The starting design is a nanobody against the T9SS C-terminal target domain-containing protein of an Ignavibacteriales bacterium. It sits across a set of target strands and their neighbouring loops.

Target sequence: MAEKFGKYSYRLKQIDHDGSFKYSNEIEVLIQPGKFSLEQNYPNPFNPSTKISWQSPVRSWQTLKVYDVLGNEVATLLNEEKEAGSYEVEFQSAARLPDGQVGNRQLASGVYIYRLQVYPANSEVGSFTDTKKMILLR

Starting design: QVQLVESGGGLVQAGGSLRLSCAASRSDSRLGPGGWYRQAPGKQRELVADISRSGRTKYADSVKGRFTIARDNAKNTAYLQMNSLKPEDTAVYYCNAIFAGAEPEYLWGQGTQVTVSS

A model of the two together, with the target as the first chain:
């Protein structure tokens, strides 16, 4: 339980304070990462799929995109607001393209780059960007 | 081009109230979370309040209990209700939002002056 990030509800603490549920604010405990990070995918090399994990200490708009070595975007895995926390997504060499486009979805063996961009809701925190390489072996 | 427009600022006596609005110049589903910031002369811009798309709020300690932020996601409009205003609340108030185009970026309004007389 300790050191795991995420939202936890403590029912005993709420019951002790109110004795009953009213329309008061819910008491939730958020255990959040202290740093931004982008992890190396696993497995690596991969075929046909791998998992990409990352952490954000703050509520933010986050993007995660995959590029080939020529810089062409081959996938968008994430483009949305997320709370502070730890996250993961699966990438497949035959996965659907961003925006539901259909085409040749079989990626060739080779090196691919995934890039995380995090834009905190509080602009004073500053944005975070990181990239890592992953290897597809078909 | 999407712009953010603040309104509702002005001069008010201490103890009074003002309601600020921040509206996008056009509706766009790519506008993300936003908030209110303020900058008094000679000071750095500071966060006052922000609100997620799901309605979760955060407040600076100096305004908790006096200010309330709300959001209308359908209209991409944020509101800041400022009660029990103090002279130290005097500042230019700015709203912002994240615009999630091809590359995310912060959008800022031009600001609205709030002056609290003692």
């Amino acid at each position: 339980m300790a050191e795991k990030f995420g939202k936890y509800s403590y029912r005993l603490k709420q019951i002790d304070h109110d004795g009953s549920f009213k329309y008061s604010n819910e008491i939730e405990v958020l255990i959040q990462p202290g740093k931004f990070s982008l992890e190396q995918n696993y497995p690596n090399p991969f075929n046909p799929s791998t998992k990409i994990s990352w952490q954000s200490p703050v509520r933010s708009w986050q993007t995660l995109k995959v590029y080939d070595v020529l810089g062409n975007e081959v996938a968008t895995l994430l483009n949305e607001e997320k709370e502070a926390g730890s996250y993961e997504v699966e990438f497949q060499s035959a996965a659907r393209l961003p925006d539901g486009q259909v085409g040749n979805r079989q990626l060739a063996s080779g090196v691919y780059i995934y890039r995380l961009q995090v834009y905190p809701a509080n602009s004073e925190v500053g944005s975070f960007t990181d990239t890592k390489k992953m290897i597809l072996l078909r | 081009q999407v712009q953010l427009v603040e309104s509702g600022g002005g001069l008010v006596q201490a103890g009074g109230s003002l309601r600020l609005s921040c509206a996008a110049s056009r509706s766009d589903s790519r506008l993300g979370p936003g908030g209110w910031y303020r900058q008094a002369p000679g000071k750095q811009r500071e966060l006052v309040a922000d609100i997620s798309r799901s309605g979760r709020t955060k407040y600076a300690d100096s305004v908790k209990g006096r200010f309330t932020i709300a959001r209308d996601n359908a209209k991409n409009t944020a509101y800041l209700q400022m009660n029990s205003l103090k002279p130290e609340d005097t500042a230019v108030y700015y709203c912002n939002a994240i615009f999630a185009g091809a590359e995310p970026e912060y959008l800022w309004g031009q600001g609205t002056q709030v002056t609290v007389s003692s």

The binder's CDR3 covers target W61 and Y119, its CDR1 also rests against W61, and its CDR2 faces R59, E81 and E83. Binder Y37, in the framework, meets the target loop around A121. All structures and binding effects described here are computed, and only experiments could confirm them.

## Variant 1: P33K

P33K is predicted to be strongly deleterious. In the starting design, this CDR1 proline nestles against target W61, E81 and A121, whereas with lysine the binder cannot be placed reliably. Although E81 offers an opposite charge, the site probably suits a compact ring better than a long, flexible chain.

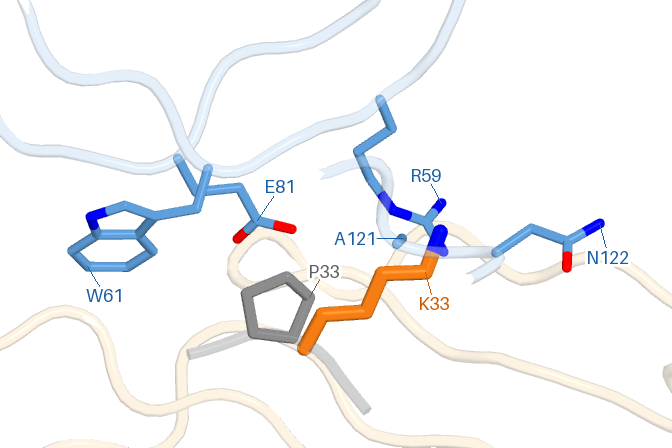
P33K is laid onto the starting pose, with the old side chain in gray, the new one in orange and target residues including W61, E81 and A121 in blue. In every panel, a dashed line is a polar contact in that particular model; a bond that most other predictions lack is treated as absent in the text.

## Variant 2: Y106F

With Y106F, the design is far less likely to bind, by the model. The CDR3 tyrosine lies against target Y119, P120 and S123 and hydrogen bonds to the P120 backbone. Phenylalanine lacks only the hydroxyl, yet yields no dependable binding arrangement, which suggests that this bond matters.

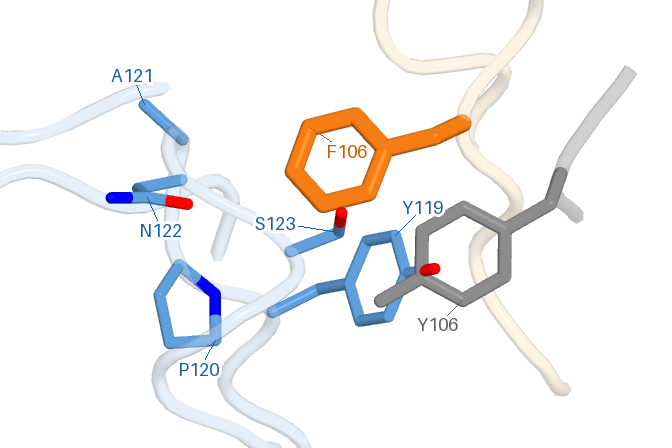
Y106F is shown with target Y119, P120 and S123.

## Variant 3: G34M

G34M is expected to enhance affinity, and this variant becomes the best design so far. Neither residue at this CDR1 position keeps steady contact with the target, and the backbone hydrogen bond from binder P104 to target Y119 is lost, so the contacts do not explain the gain. Methionine may fill space within the nanobody and steady the loop.

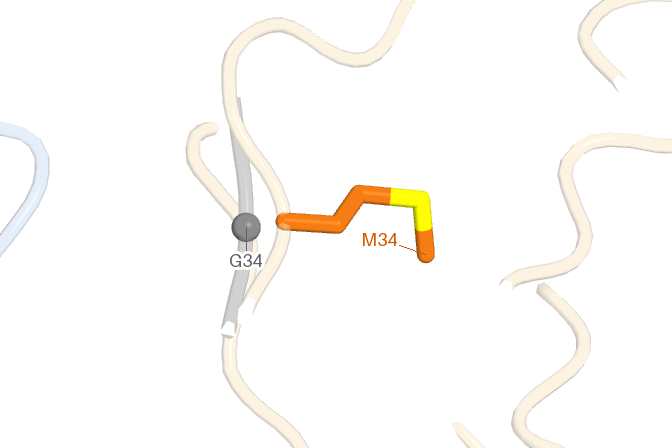
G34M is shown with no target residue close enough to draw.

## Variant 4: G101A

Adding G101A is predicted to be neutral, and the change is not kept. Glycine and alanine both only graze target N79 from CDR3, so the extra methyl group seems to have little to engage or disturb.

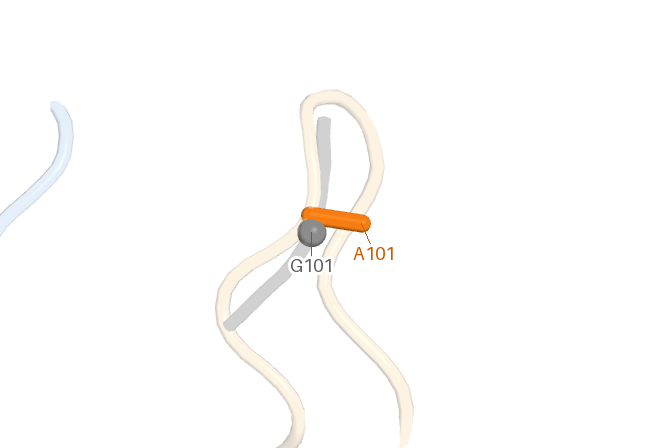
G101A is shown with no target residue in drawing range.

## Variant 5: N96Y

The N96Y variant is predicted to bind much more weakly than the G34M design. The CDR3 asparagine only brushes target A121 and S123, while tyrosine presses against A121 and hydrogen bonds to its backbone. However, binder Y37 loses its own bond to that backbone. The larger ring may crowd a loop that was already well held.

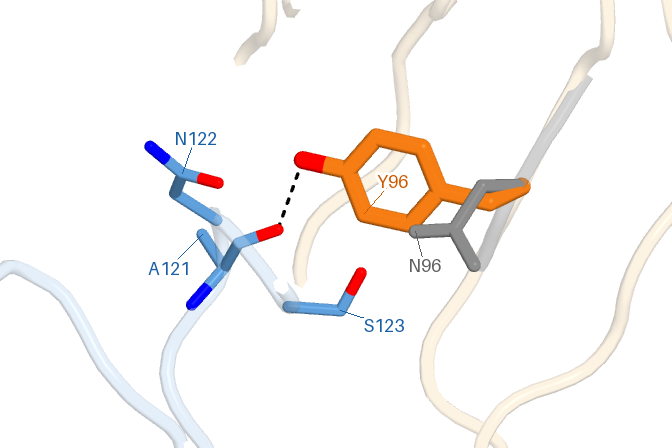
N96Y appears beside target A121, N122 and S123.

## Variant 6: D50K+A102Q

Together, D50K+A102Q are expected to reduce affinity sharply. Beforehand, binder D50 forms a salt bridge with target R59, and the backbone of binder A102 hydrogen bonds to target K65. Afterwards, the binder's position is uncertain. Repulsion between the new lysine and R59 is a plausible cause, but neither change is tested alone.

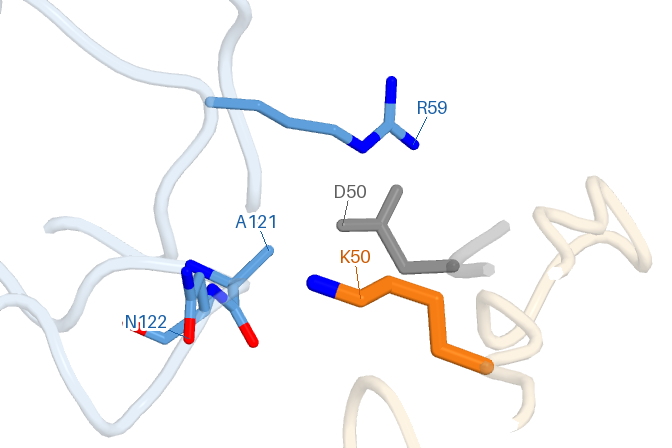
D50K is shown with target R59, A121 and N122.

## Variant 7: Y106W

Y106W makes binding far less likely, by the model. No trustworthy complex emerges once tyrosine's packing and its bond to target P120 are given up. Tryptophan can donate a hydrogen bond, but its bulkier ring probably holds the donor in an unsuitable place.

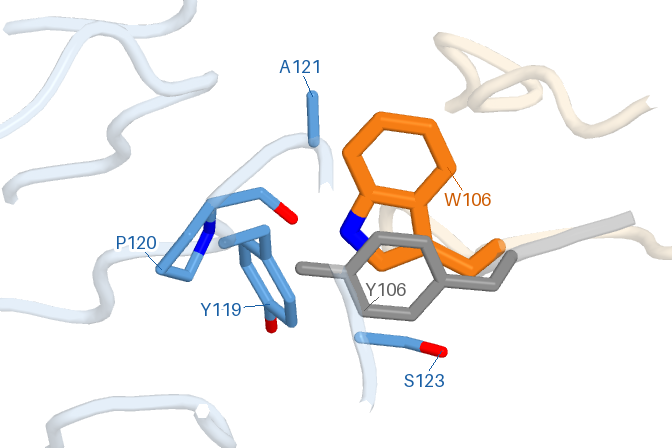
Y106W appears with target Y119, P120, A121 and S123.

## Variant 8: Y106V

The prediction for Y106V is strongly deleterious, and the binder has no well-defined placement. Valine is likely too short to span target Y119, P120 and S123 as tyrosine does, and its side chain cannot hydrogen bond.

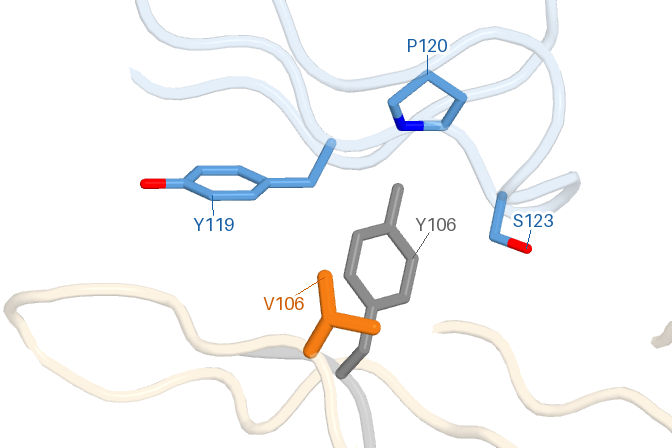
Y106V is drawn beside target Y119, P120 and S123.

## Variant 9: Y106F on the G34M design

Y106F, now combined with G34M, is again expected to reduce affinity greatly. The complex remains poorly defined, so the CDR1 methionine does not appear to compensate for losing the hydroxyl that bonds to target P120.

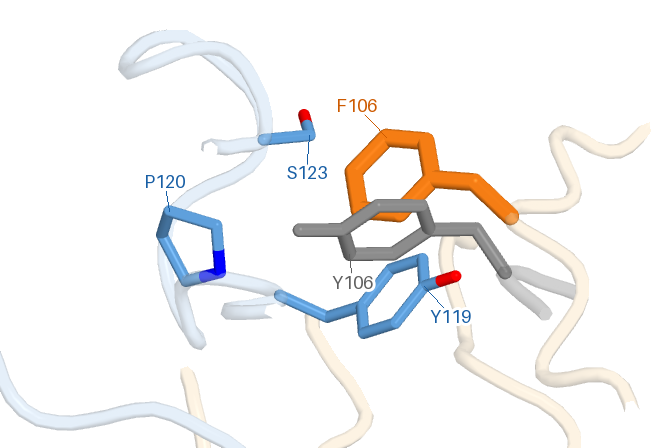
Y106F appears next to target Y119, P120 and S123.

## Variant 10: Y106R

The Y106R variant is predicted to bind about as tightly as the best design so far and is not carried forward. Arginine gives up packing on target Y119 and P120, but keeps the P120 backbone bond and the S123 contact, and adds a bond to the A121 backbone. Binder Y37 loses its A121 bond and engages S123 more closely, and binder W108 also settles against S123. Across the changes at position 106, a donor able to reach the target backbone seems more important than an aromatic ring.

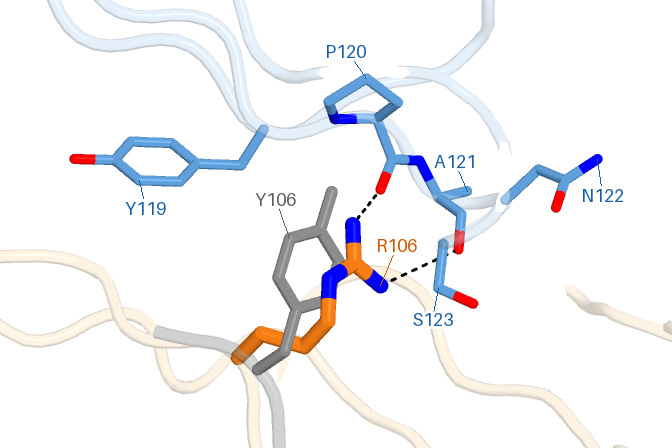
Y106R is shown along target residues Y119 to S123.

## Variant 11: S52Y

S52Y is predicted to be deleterious. The CDR2 serine rests against target R59, while tyrosine also reaches E81 and A121 and hydrogen bonds to the R59 and A121 backbones. In exchange, binder P33 loses contact with target E81, binder R56 with target E83, and binder Y37 loses its bond to target A121. The ring apparently gains its contacts at its neighbours' expense.

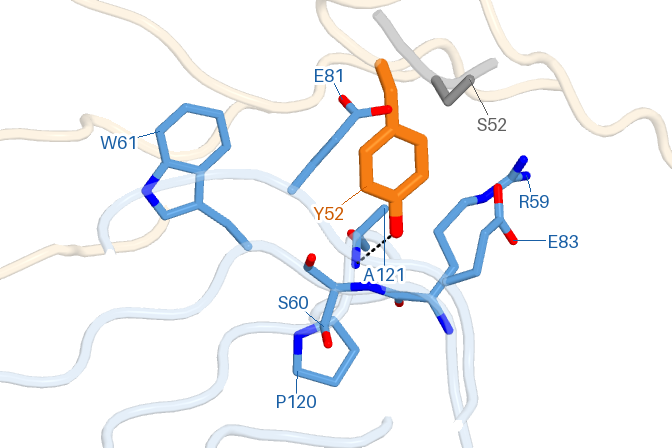
S52Y is drawn among target residues including R59, E81, E83 and A121.

## Variant 12: R53T

With R53T, the binder is predicted to bind more tightly, making G34M+R53T the best design so far. Arginine lies against target W61 and bonds through its backbone to E81. Threonine leaves W61 but keeps the backbone bond, adding packing and a side-chain hydrogen bond to E81. Elsewhere, binder P104 regains its bond to target Y119, while binder R56 loses its packing against target E83. A short hydroxyl side chain probably suits the nearby E81 carboxylate better than a long arginine does.

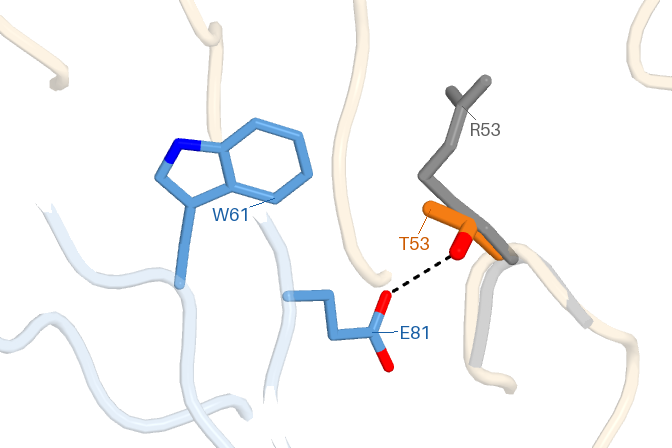
R53T is shown with target W61 and E81.

## Variant 13: R30P+G32K

R30P+G32K leaves the design less likely to bind, by the model. Binder R30 leans on target W61 and hydrogen bonds to the N79 backbone, and proline does neither. Where G32 only skims the target, K32 lies against W61, as binder P33 now does. Meanwhile P33 loses target A121, and binder Y37 loses its bond to target N122. CDR1 may be reshaped, though the effects of the two changes cannot be separated.

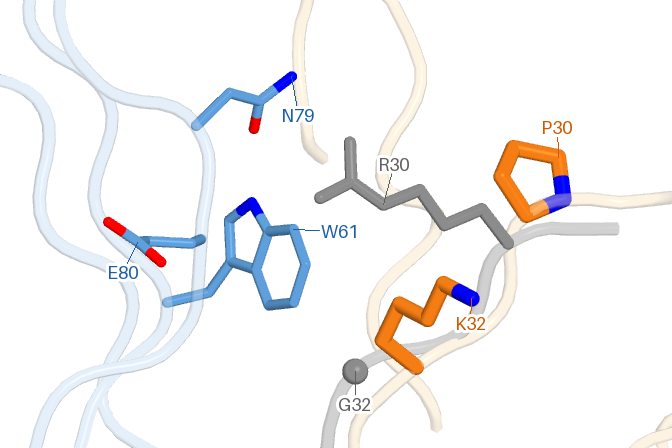
R30P+G32K is shown with target W61, N79 and E80.

## Variant 14: K58D+F99L

K58D+F99L is predicted to be beneficial, and both changes join the best design so far. Binder K58 hardly meets target R59, whereas aspartate forms a salt bridge with it. Position 99 has no lasting target contact before or after. Binder P33 and R56 gain packing against target R59 and E83, respectively, while binder R30, Y37 and E103 lose their respective bonds to target N79, N122 and R115. Replacing a like charge with an opposite one is the clearest explanation, but F99L could contribute through the shape of CDR3.

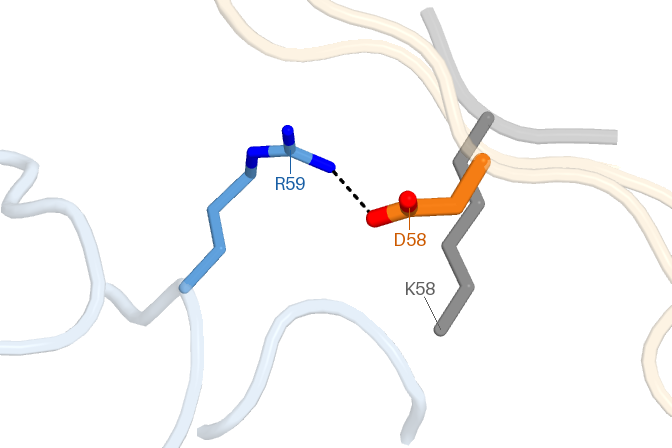
K58D is drawn with target R59.

## Variant 15: R56S

R56S is expected to leave affinity about unchanged and is not kept. In the best design so far, binder R56 rests against target E83 and forms a salt bridge with it, while serine makes only glancing contact with R59 and E83. That bridge seems dispensable, perhaps because water competes for both charges.

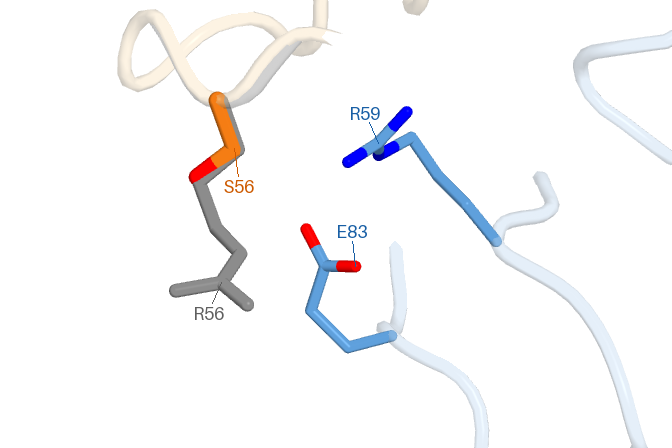
R56S appears with target R59 and E83.

## The final design and what the target wants

The best design overall carries G34M+R53T+K58D+F99L. It is predicted to bind much more tightly than the starting design, with a confidently modelled interface.

Final design: QVQLVESGGGLVQAGGSLRLSCAASRSDSRLGPMGWYRQAPGKQRELVADISTSGRTDYADSVKGRFTIARDNAKNTAYLQMNSLKPEDTAVYYCNAILAGAEPEYLWGQGTQVTVSS

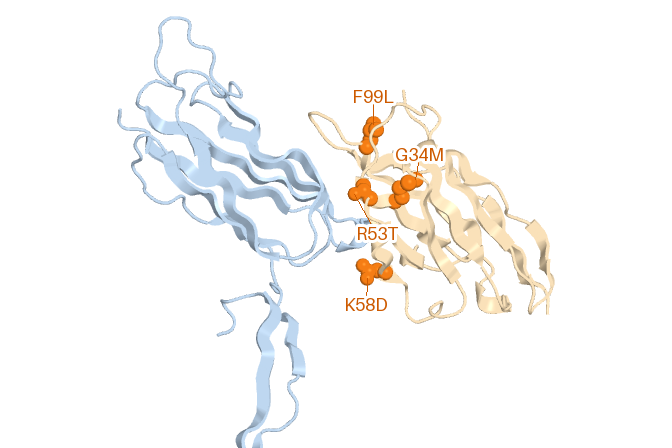
The whole final complex shows the target in pale blue and the binder in pale orange, with side chains that differ from the start as orange spheres.

The predictions favor acidic binder residues at 50 and 58 facing target R59, although both are tested only in paired changes. They also favor threonine at 53 to bond with target E81, a compact proline at 33, and methionine over glycine at 34, away from direct contact. Binder position 106 appears to need a donor that reaches the target P120 backbone, which tyrosine or arginine supplies.

Binder I98, A100 and P104 provide nonpolar cover for the patch formed by target W61 and Y119, and binder Y37 holds the target backbone at A121 and S123. These positions are never varied, so their importance is inferred from contacts alone. Binder positions 56 and 101 tolerate the small residues tried.

The predictions disfavor lysine at 33, phenylalanine, tryptophan or valine at 106, and probably positive charge near target R59. They also disfavor bulky tyrosines at 52 and 96, where new contacts displace existing ones.